Target, a DUF2493 domain-containing protein from Chloracidobacterium sp.: MKMMISGSRTIDSYELLDTAVTESGWEPTEILSGGASGVDTLAEQYAEQHGLPVTVFRPNWALHKRGAGHRRNEEMVIACDVLVALWDGNSRGTAQAVEFARRQGKDVYVKVARP

Starting nanobody (VHH): QVQLQESGGGSVQAGGSLRLSCVASGSVSSSDDFDWYRQAPGKQRELVAGIFPDGAALYGDFVKGRFTISRDNAKNTVYLQMDSLKPEDTAVYYCAARRRVPGGPQETYWGHGTQVTVSS

Predicted starting complex, target first:
Amino acid sequence: MKMMISGSRTIDSYELLDTAVTESGWEPTEILSGGASGVDTLAEQYAEQHGLPVTVFRPNWALHKRGAGHRRNEEMVIACDVLVALWDGNSRGTAQAVEFARRQGKDVYVKVARP
Amino acid sequence: QVQLQESGGGSVQAGGSLRLSCVASGSVSSSDDFDWYRQAPGKQRELVAGIFPDGAALYGDFVKGRFTISRDNAKNTVYLQMDSLKPEDTAVYYCAARRRVPGGPQETYWGHGTQVTVSS
């Protein structure tokens, strides 16, 4: 089971990420990370602590410039089996990833954590 | 088993307002996610709005602040307040419930839809 983990830039709690994965009830066999700071880094830490492989999807800034992060997120959603999203209730990038995942028929768990 | 019943659709003039309701019954809970989707003839179904258990909401880009989703957990009802309606909003509007099953696939339940027609 390939688990995409994504989230708002305002979220920096490993414990919140660990709780979200536990609450999802899914047992990942591989973690998909966007390679950025914040939640993406916490996702890679989660994979290391649980002995899971991680696949990192980096934006192609040379090809896409503006929108590279959005297109990277779409690639991750297509590749994943499930999405666990940590959302501050406001960030558009996380909301767009959730919206796209739902359109692709992927199961999504959203952990909302307001500042 | 979840059943969803939409109501509140109808015909209005451009610039008008409608309030859609979706009453959920069966094994639905306050911890489930609810969405509104719409589908115009010949087009793909598109997300209008989603609402999470704590009241956080997300919206499709085309909404641009014109619609508001809300929920009343005591009545198992989700609402879509639609203001500043445009002819382009003409579609069948569907309520959806996404029931979490820990460790399993999410279960998605759809209503039968309610027609919204906006005249110029």
């Amino acid at each position: 089971m390939k688990m995409m983990i994504s989230g708002s830039r305002t979220i920096d709690s490993y414990e919140l990420l660990d709780t979200a994965v536990t609450e999802s009830g899914w047992e990942p066999t591989e973690i998909l990370s966007g390679g950025a700071s914040g939640v993406d880094t916490l996702a890679e830490q989660y994979a290391e602590q649980h002995g899971l492989p991680v696949t990192v999807f980096r934006p192609n800034w040379a090809l896409h410039k503006r929108g590279a992060g959005h297109r990277r997120n779409e690639e991750m959603v297509i590749a994943c089996d499930v999405l666990v999203a940590l959302w501050d209730g406001n960030s558009r990038g996380t909301a767009q990833a959730v919206e796209f995942a739902r359109r692709q028929g992927k199961d999504v768990y959203v952990k909302v954590a307001r500042p | 088993q979840v059943q969803l019943q939409e109501s509140g659709g109808g015909s209005v003039q451009a610039g008008g307002s409608l309030r859609l309701s979706c009453v959920a019954s069966g094994s639905v809970s306050s911890s489930d996610d609810f969405d509104w989707y719409r589908q115009a003839p010949g087009k793909q179904r598109e997300l209008v709005a989603g609402i999470f258990p704590d009241g956080a909401a997300l919206y499709g880009d085309f909404v641009k602040g014109r619609f508001t989703i809300s929920r009343d957990n005591a009545k198992n009802t989700v609402y879509l307040q639609m203001d500043s309606l445009k002819p382009e909003d003409t579609a069948v509007y569907y309520c959806a419930a996404r029931r979490r099953v820990p460790g399993g696939p999410q279960e998605t339940y759809w209503g039968h839809g309610t027609q919204v027609t906006v005249s110029s």

The site spanned the target's strand residues Trp87 and Val108 to Val112, a helical face bearing Val98, Glu99 and Arg102, and a helix end and loop from Glu23 to Trp26. The nanobody began with CDR1 beside target Arg102, CDR2 over the hydrophobic patch around Trp87, and CDR3 along the backbone near Ser24 and Asp107. Numbering runs sequentially along each chain, without an antibody scheme. All structures here were modeled, and every effect on binding is a prediction drawn from them.

Round 1 made the change D35F in CDR1, and computed binding went down sharply. The binder's Asp35 had formed a salt bridge with target Arg102. Phenylalanine removed the charge and put a bulky ring in its place, which may have been hard to accommodate. The variant could not be placed reliably on the target, and the starting design remained the baseline.

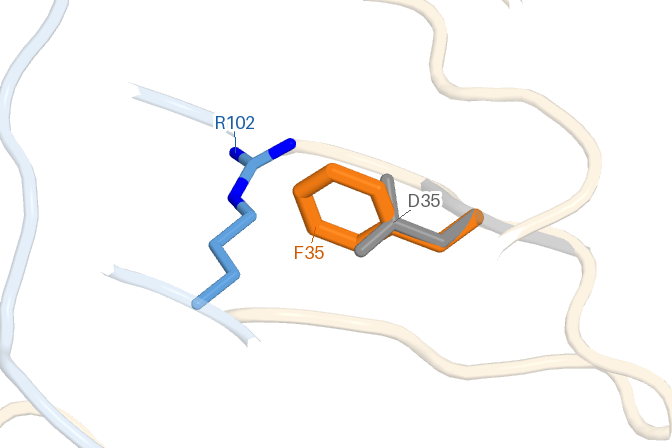
D35F laid onto the baseline's pose near target Arg102, with the old side chain gray, the new one orange and target residues blue. Each close-up shows one of several predicted models, with close polar atoms joined by dashes; the description keeps to bonds found in a majority of the models.

In round 2, F52G/R98K was computed to be strongly unfavorable and was dropped. Phe52 in CDR2 had rested against target Trp87, Arg102 and Val110, while Arg98 in CDR3 lay against target Arg102 despite their shared positive charge. Lysine kept that charge, whereas glycine removed the whole aromatic side chain. Lost hydrophobic contact seemed the likelier cause, but the changes came together and the binding geometry was uncertain.

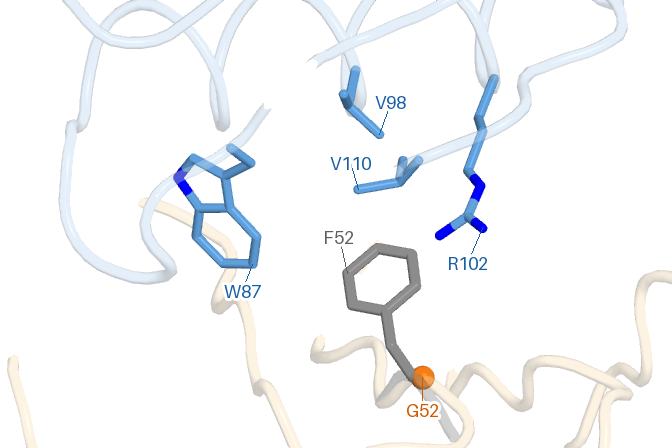
F52G superimposed on the baseline's pose, with target Trp87, Val98, Arg102 and Val110.

Round 3 introduced L58M/Q106N. Computed binding went up, and this became the baseline. In CDR2, Leu58 had touched target Val98; the longer, more flexible methionine reached Trp87. In CDR3, Asn106 preserved what glutamine had done, lying against target Asp107, hydrogen bonding to it through the binder's backbone, and bonding to the backbone of Val108.

Nearby, the binder's Gly103 switched its backbone partner from target Gly25 to Ser24. Binder Arg100 settled against Ser24 and lost its bond to Glu23, and binder Ala56 left Trp87. Better hydrophobic fit or a shorter, less mobile amide could have helped, but neither change was tested alone.

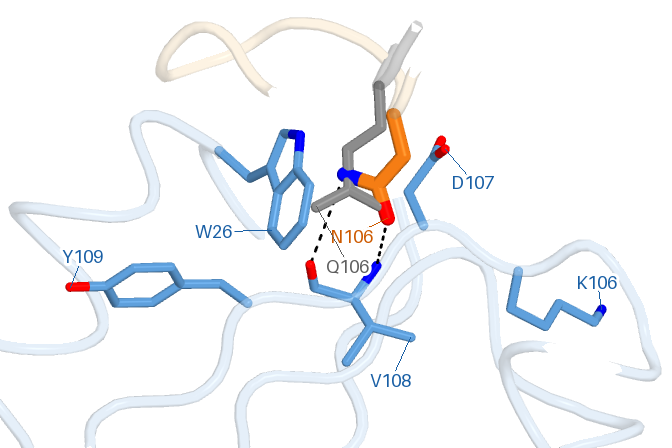
Q106N with target Trp26, Lys106, Asp107, Val108 and Tyr109.

D35N/R100H, in round 4, was computed to be favorable and was carried forward. Asn35 gave up the salt bridge and only grazed target Arg102. That bridge was evidently dispensable in this combination, suggesting that round 1 had suffered more from bulk or lost polarity than from lost charge.

In CDR3, His100 kept arginine's hydrogen bond to the target's Ser24 backbone and its contacts with Ser24 and Tyr109, and added contact with Trp26. A compact polar ring plausibly suited these aromatic neighbors, though the gain belonged to the pair. Elsewhere, binder Gln44 gained a hydrogen bond to target Arg103, and binder Ala56 shifted from target Val112 back to Trp87.

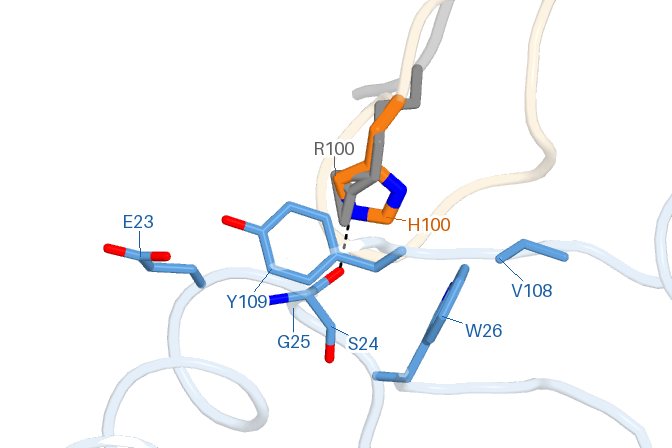
R100H among target Glu23, Ser24, Gly25, Trp26, Val108 and Tyr109.

With F52Y/M58E in round 5, computed binding went far down, so the baseline stood. The binder's Phe52 had been lying against target Trp87, Val110 and Val112, and its Met58 against Trp87 and Ala95. Adding a hydroxyl and a carboxylate to this nonpolar patch could have been costly, since both groups prefer water, but no dependable model of the complex emerged.

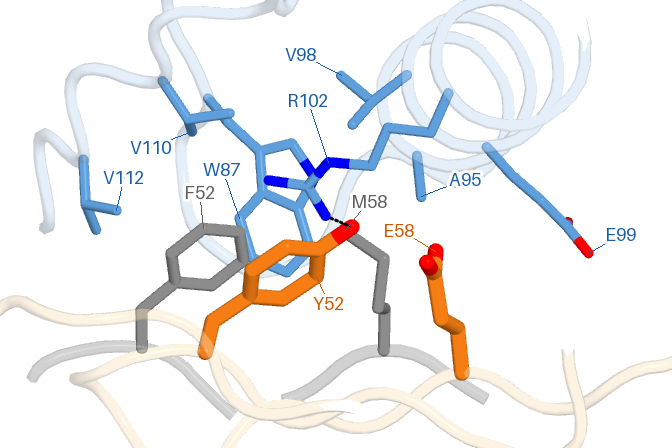
F52Y/M58E with target Trp87, Ala95, Val98, Glu99, Arg102, Val110 and Val112.

Round 6 combined F52Y/G104S, which was computed to be highly unfavorable and was discarded. Tyr52 retained the contacts with target Trp87, Val110 and Val112 and added a hydrogen bond to Arg102. Ser104 in CDR3 kept glycine's backbone hydrogen bond to target Trp26. The contacts did not explain the loss; a partly buried hydroxyl or strain in the loop were both possible.

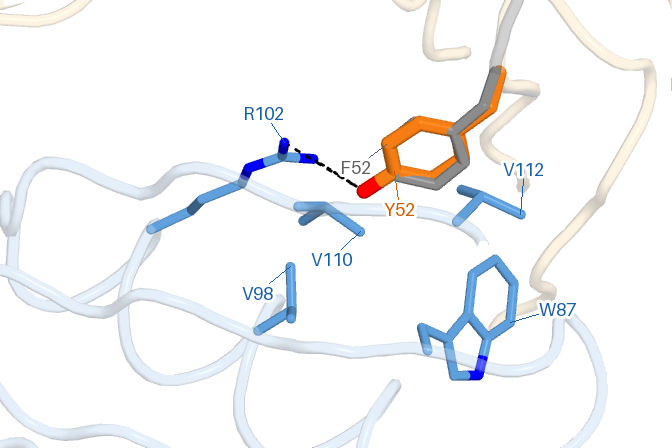
F52Y beside target Trp87, Val98, Arg102, Val110 and Val112.

Round 7 tested F52T/G103T, and computed binding went down steeply. Threonine was probably too small to cover target Trp87, Val110 and Val112 as Phe52 had. At binder position 103, its branched side chain may have restricted a backbone that had been hydrogen bonded to that of target Ser24. With the variant's placement uncertain, the two effects could not be separated, and neither change was kept.

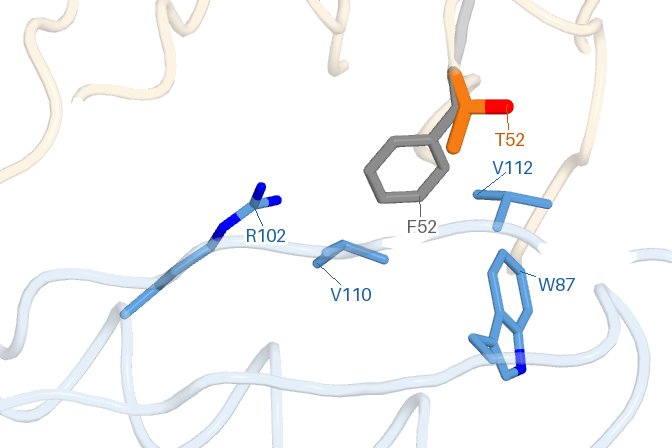
F52T overlaid on the baseline's pose, with target Trp87, Arg102, Val110 and Val112.

P102R left computed binding essentially unchanged in round 8 and was not adopted. The binder's Pro102, in CDR3, had only brushed target Glu23, Ser24 and Gly25. Arginine reached the backbone of target Thr22 with a hydrogen bond, while the bond from binder Gln44 to target Arg103 disappeared. A new bond at the rim, where water probably competes, brought no net benefit.

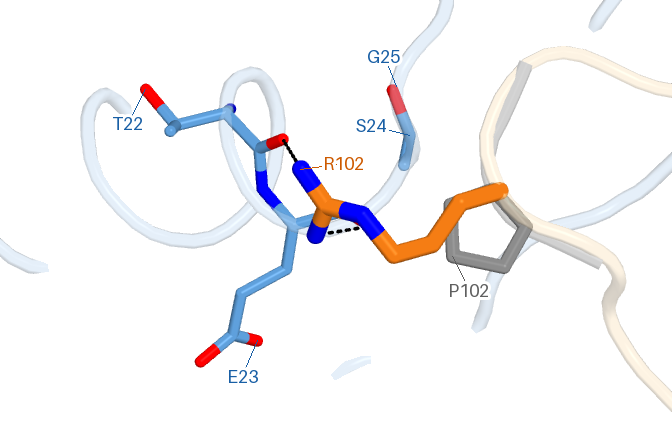
P102R near target Thr22, Glu23, Ser24 and Gly25.

In round 9, A56P was computed to be unfavorable, and alanine stayed. This CDR2 residue had touched target Trp87; proline kept that contact and added Val112, while binder Met58 gained contact with target Val98. The Gln44 bond to target Arg103 was lost, but that had also happened without penalty in round 8. The contacts offered no clear explanation, although proline may have constrained the turn.

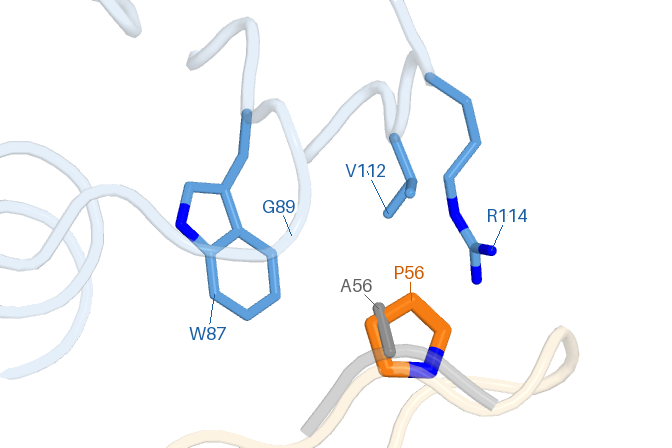
A56P with target Trp87, Gly89, Val112 and Arg114.

Computed binding went down heavily for F52L/A56R in round 10, and the pair was set aside. Leucine remained hydrophobic but lacked the flat ring that Phe52 presented to target Trp87, Val110 and Val112. Arginine put a long, charged side chain where the small Ala56 had met Trp87. Either could have disrupted the patch, and the complex could not be modeled with confidence.

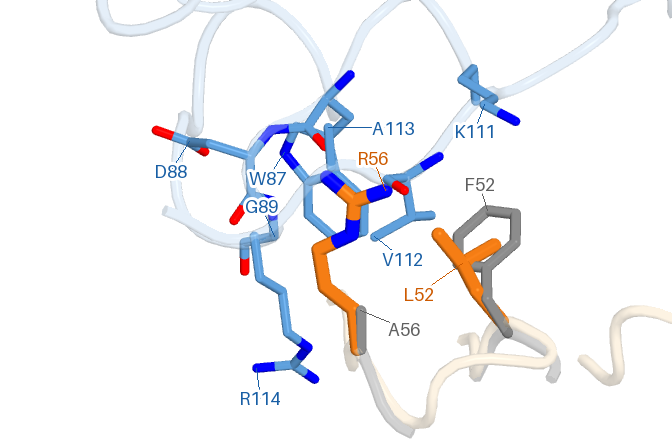
F52L/A56R placed on the baseline's pose, with target Trp87, Asp88, Gly89, Lys111, Val112, Ala113 and Arg114.

Round 11 made the single change G103R, computed to be strongly unfavorable and not retained. The binder's Gly103 had paired backbone to backbone with target Ser24. Arginine lost that hydrogen bond and only skimmed Ser24, Gly25 and Trp26, and the Gln44 bond to target Arg103 again vanished. The loop seemed to need glycine's small size or backbone freedom to approach closely, which also fitted round 7.

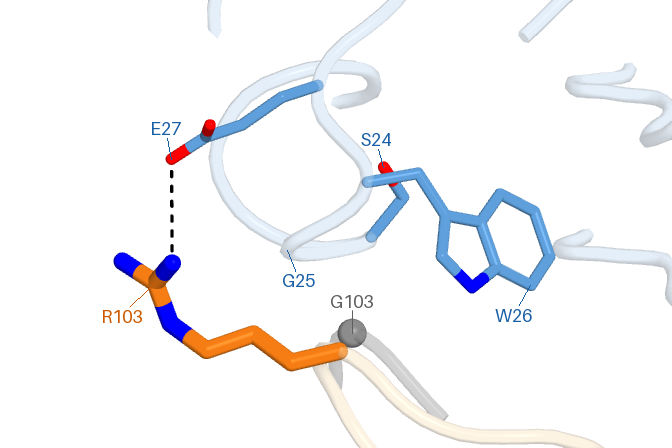
G103R beside target Ser24, Gly25, Trp26 and Glu27.

Round 12 tried D33E in CDR1. Computed binding went up, and the variant became the baseline. Both aspartate and glutamate formed a salt bridge with target Arg102, so the contacts alone did not account for the gain. The extra methylene may have let the carboxylate meet the arginine at a better distance or angle.

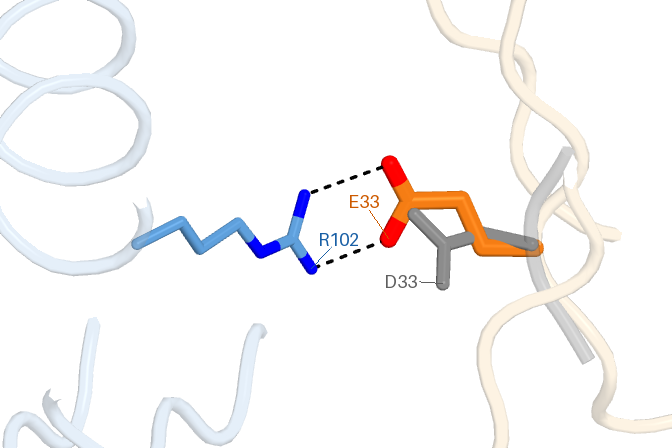
D33E next to target Arg102.

G55E/V101Q, in round 13, was computed to be about neutral, leaving the baseline in place. In CDR2, Gly55 had been at the fringe of target Arg114; Glu55 hydrogen bonded to it through the binder's backbone, without forming a salt bridge. In CDR3, Gln101 was as marginally in touch with target Ser24 as valine had been. Both positions appeared peripheral, though opposing effects could have canceled.

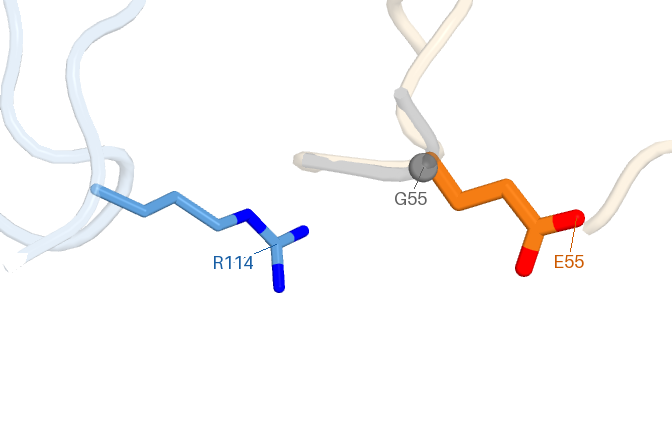
G55E near target Arg114.

For H100N/G103D in round 14, computed binding went down by a wide margin, and both changes were dropped. Asn100 still touched target Tyr109 but lost histidine's contacts with Ser24 and Trp26 and its hydrogen bond to the Ser24 backbone. The binder's Asp103 also lost glycine's backbone bond to Ser24, as arginine had. CDR3 thus appeared to have loosened from this target loop, with neither change's share established.

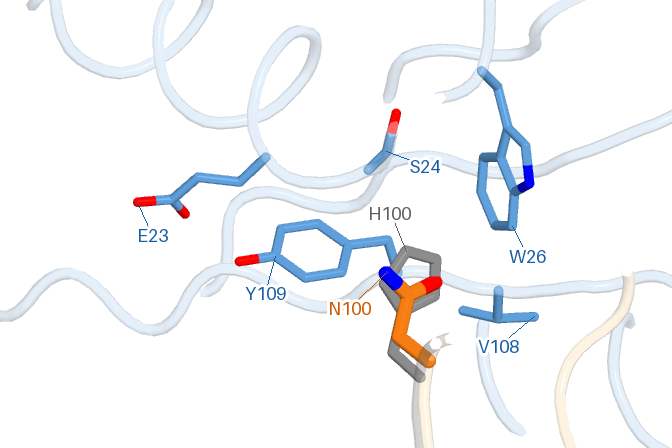
H100N with target Glu23, Ser24, Trp26, Val108 and Tyr109.

In round 15, D54W was computed to be unfavorable and was not kept. Asp54 in CDR2 had formed a salt bridge with target Arg114, whereas tryptophan simply lay against that residue. An aromatic ring can interact well with arginine, but here it apparently did not make up for the lost charge pair.

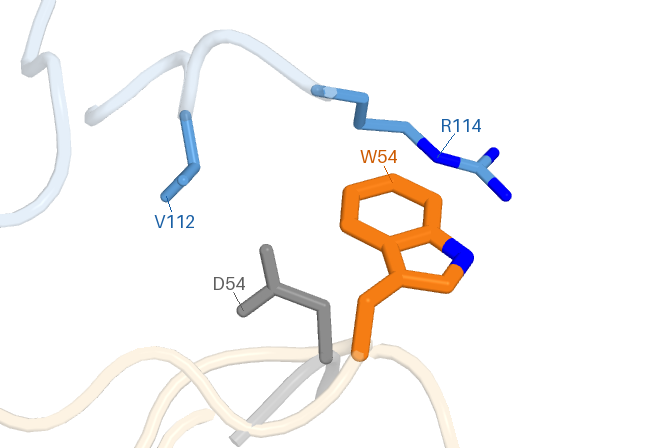
D54W beside target Val112 and Arg114.

Round 16 brought N106L, and computed binding went down sharply, so asparagine was retained. Leucine kept the binder's backbone hydrogen bond to target Asp107 but lost the close fit against that residue and the bond to the Val108 backbone. Although similar in size to asparagine, it has no polar side-chain atoms. The amide shared by glutamine and asparagine therefore seemed to be what this strand edge needed.

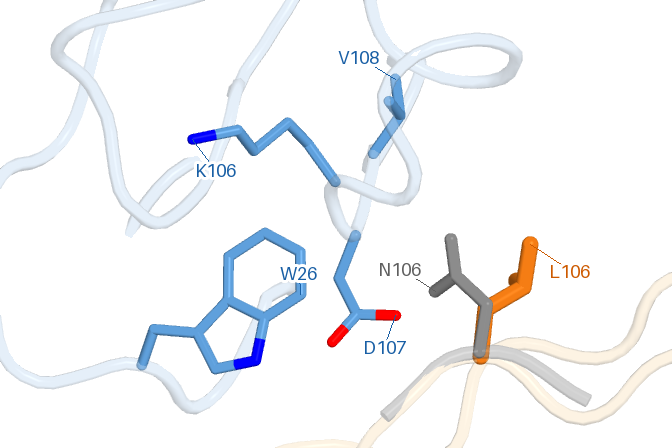
N106L with target Trp26, Lys106, Asp107 and Val108.

R98Q/P102H was computed to be unfavorable in round 17 and was discarded. The binder's Gln98 stayed against target Arg102 and removed the like-charge pairing. Its His102 went beyond proline's glancing contacts, hydrogen bonding to the target's Glu23 backbone and resting on Gly25. Both looked helpful, so the contacts left the result unexplained.

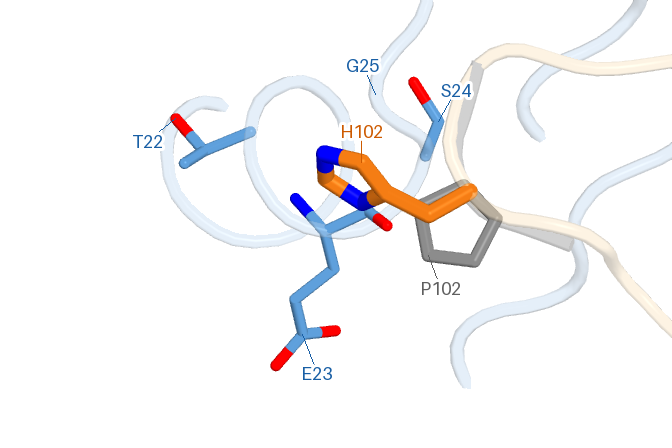
P102H near target Thr22, Glu23, Ser24 and Gly25.

The best design was the baseline from round 12, carrying D33E/D35N/L58M/R100H/Q106N. Its computed binding was far above that of the start, and its interface was modeled with confidence.

Final nanobody: QVQLQESGGGSVQAGGSLRLSCVASGSVSSSDEFNWYRQAPGKQRELVAGIFPDGAAMYGDFVKGRFTISRDNAKNTVYLQMDSLKPEDTAVYYCAARRHVPGGPNETYWGHGTQVTVSS

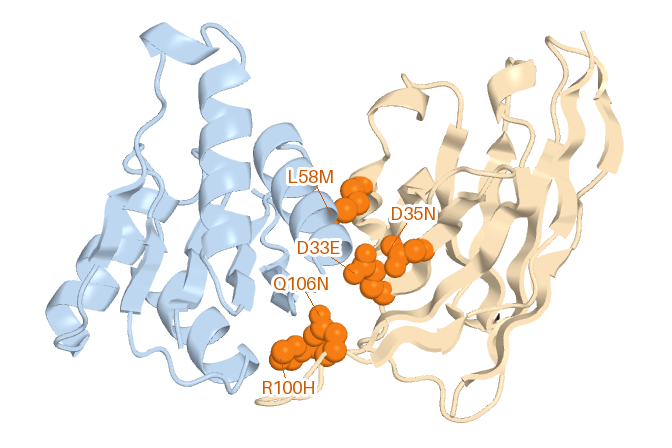
The whole final complex, with the target pale blue, the binder pale orange and side chains that differ from the start shown as orange spheres.

For this target, the predictions favored a hydrophobic center flanked by charge pairs. The binder's Phe52 covered target Trp87, Val110 and Val112, with Met58 against Trp87, Ala95 and Val98. Every variant replacing Phe52 fared much worse, although each carried a second change. Acidic side chains suited the target's arginines: binder Glu33 was preferred over aspartate opposite Arg102, and Asp54 over tryptophan opposite Arg114. Binder position 35 accepted a small neutral amide. From the framework, Leu47 rested on target Glu99 and Asp61 hydrogen bonded to target Gln96, though neither was varied.

In CDR3, the predictions favored close hydrogen bonding to the target's backbone. That meant His100 bonded to target Ser24 beside Trp26 and Tyr109, glycines at binder positions 103 and 104 along Ser24 and Trp26, and an amide at 106 facing target Asp107 and Val108. The evidence was most direct for the binder's Gly103 and Asn106.

The predictions argued against a bulky ring at binder position 35, proline at 56, a side chain at 103 and a nonpolar residue at 106, and less directly against charges beside target Trp87. Extra hydrogen bonds at the rim, and removing the like charge at binder Arg98, brought no computed gain in the variants tried.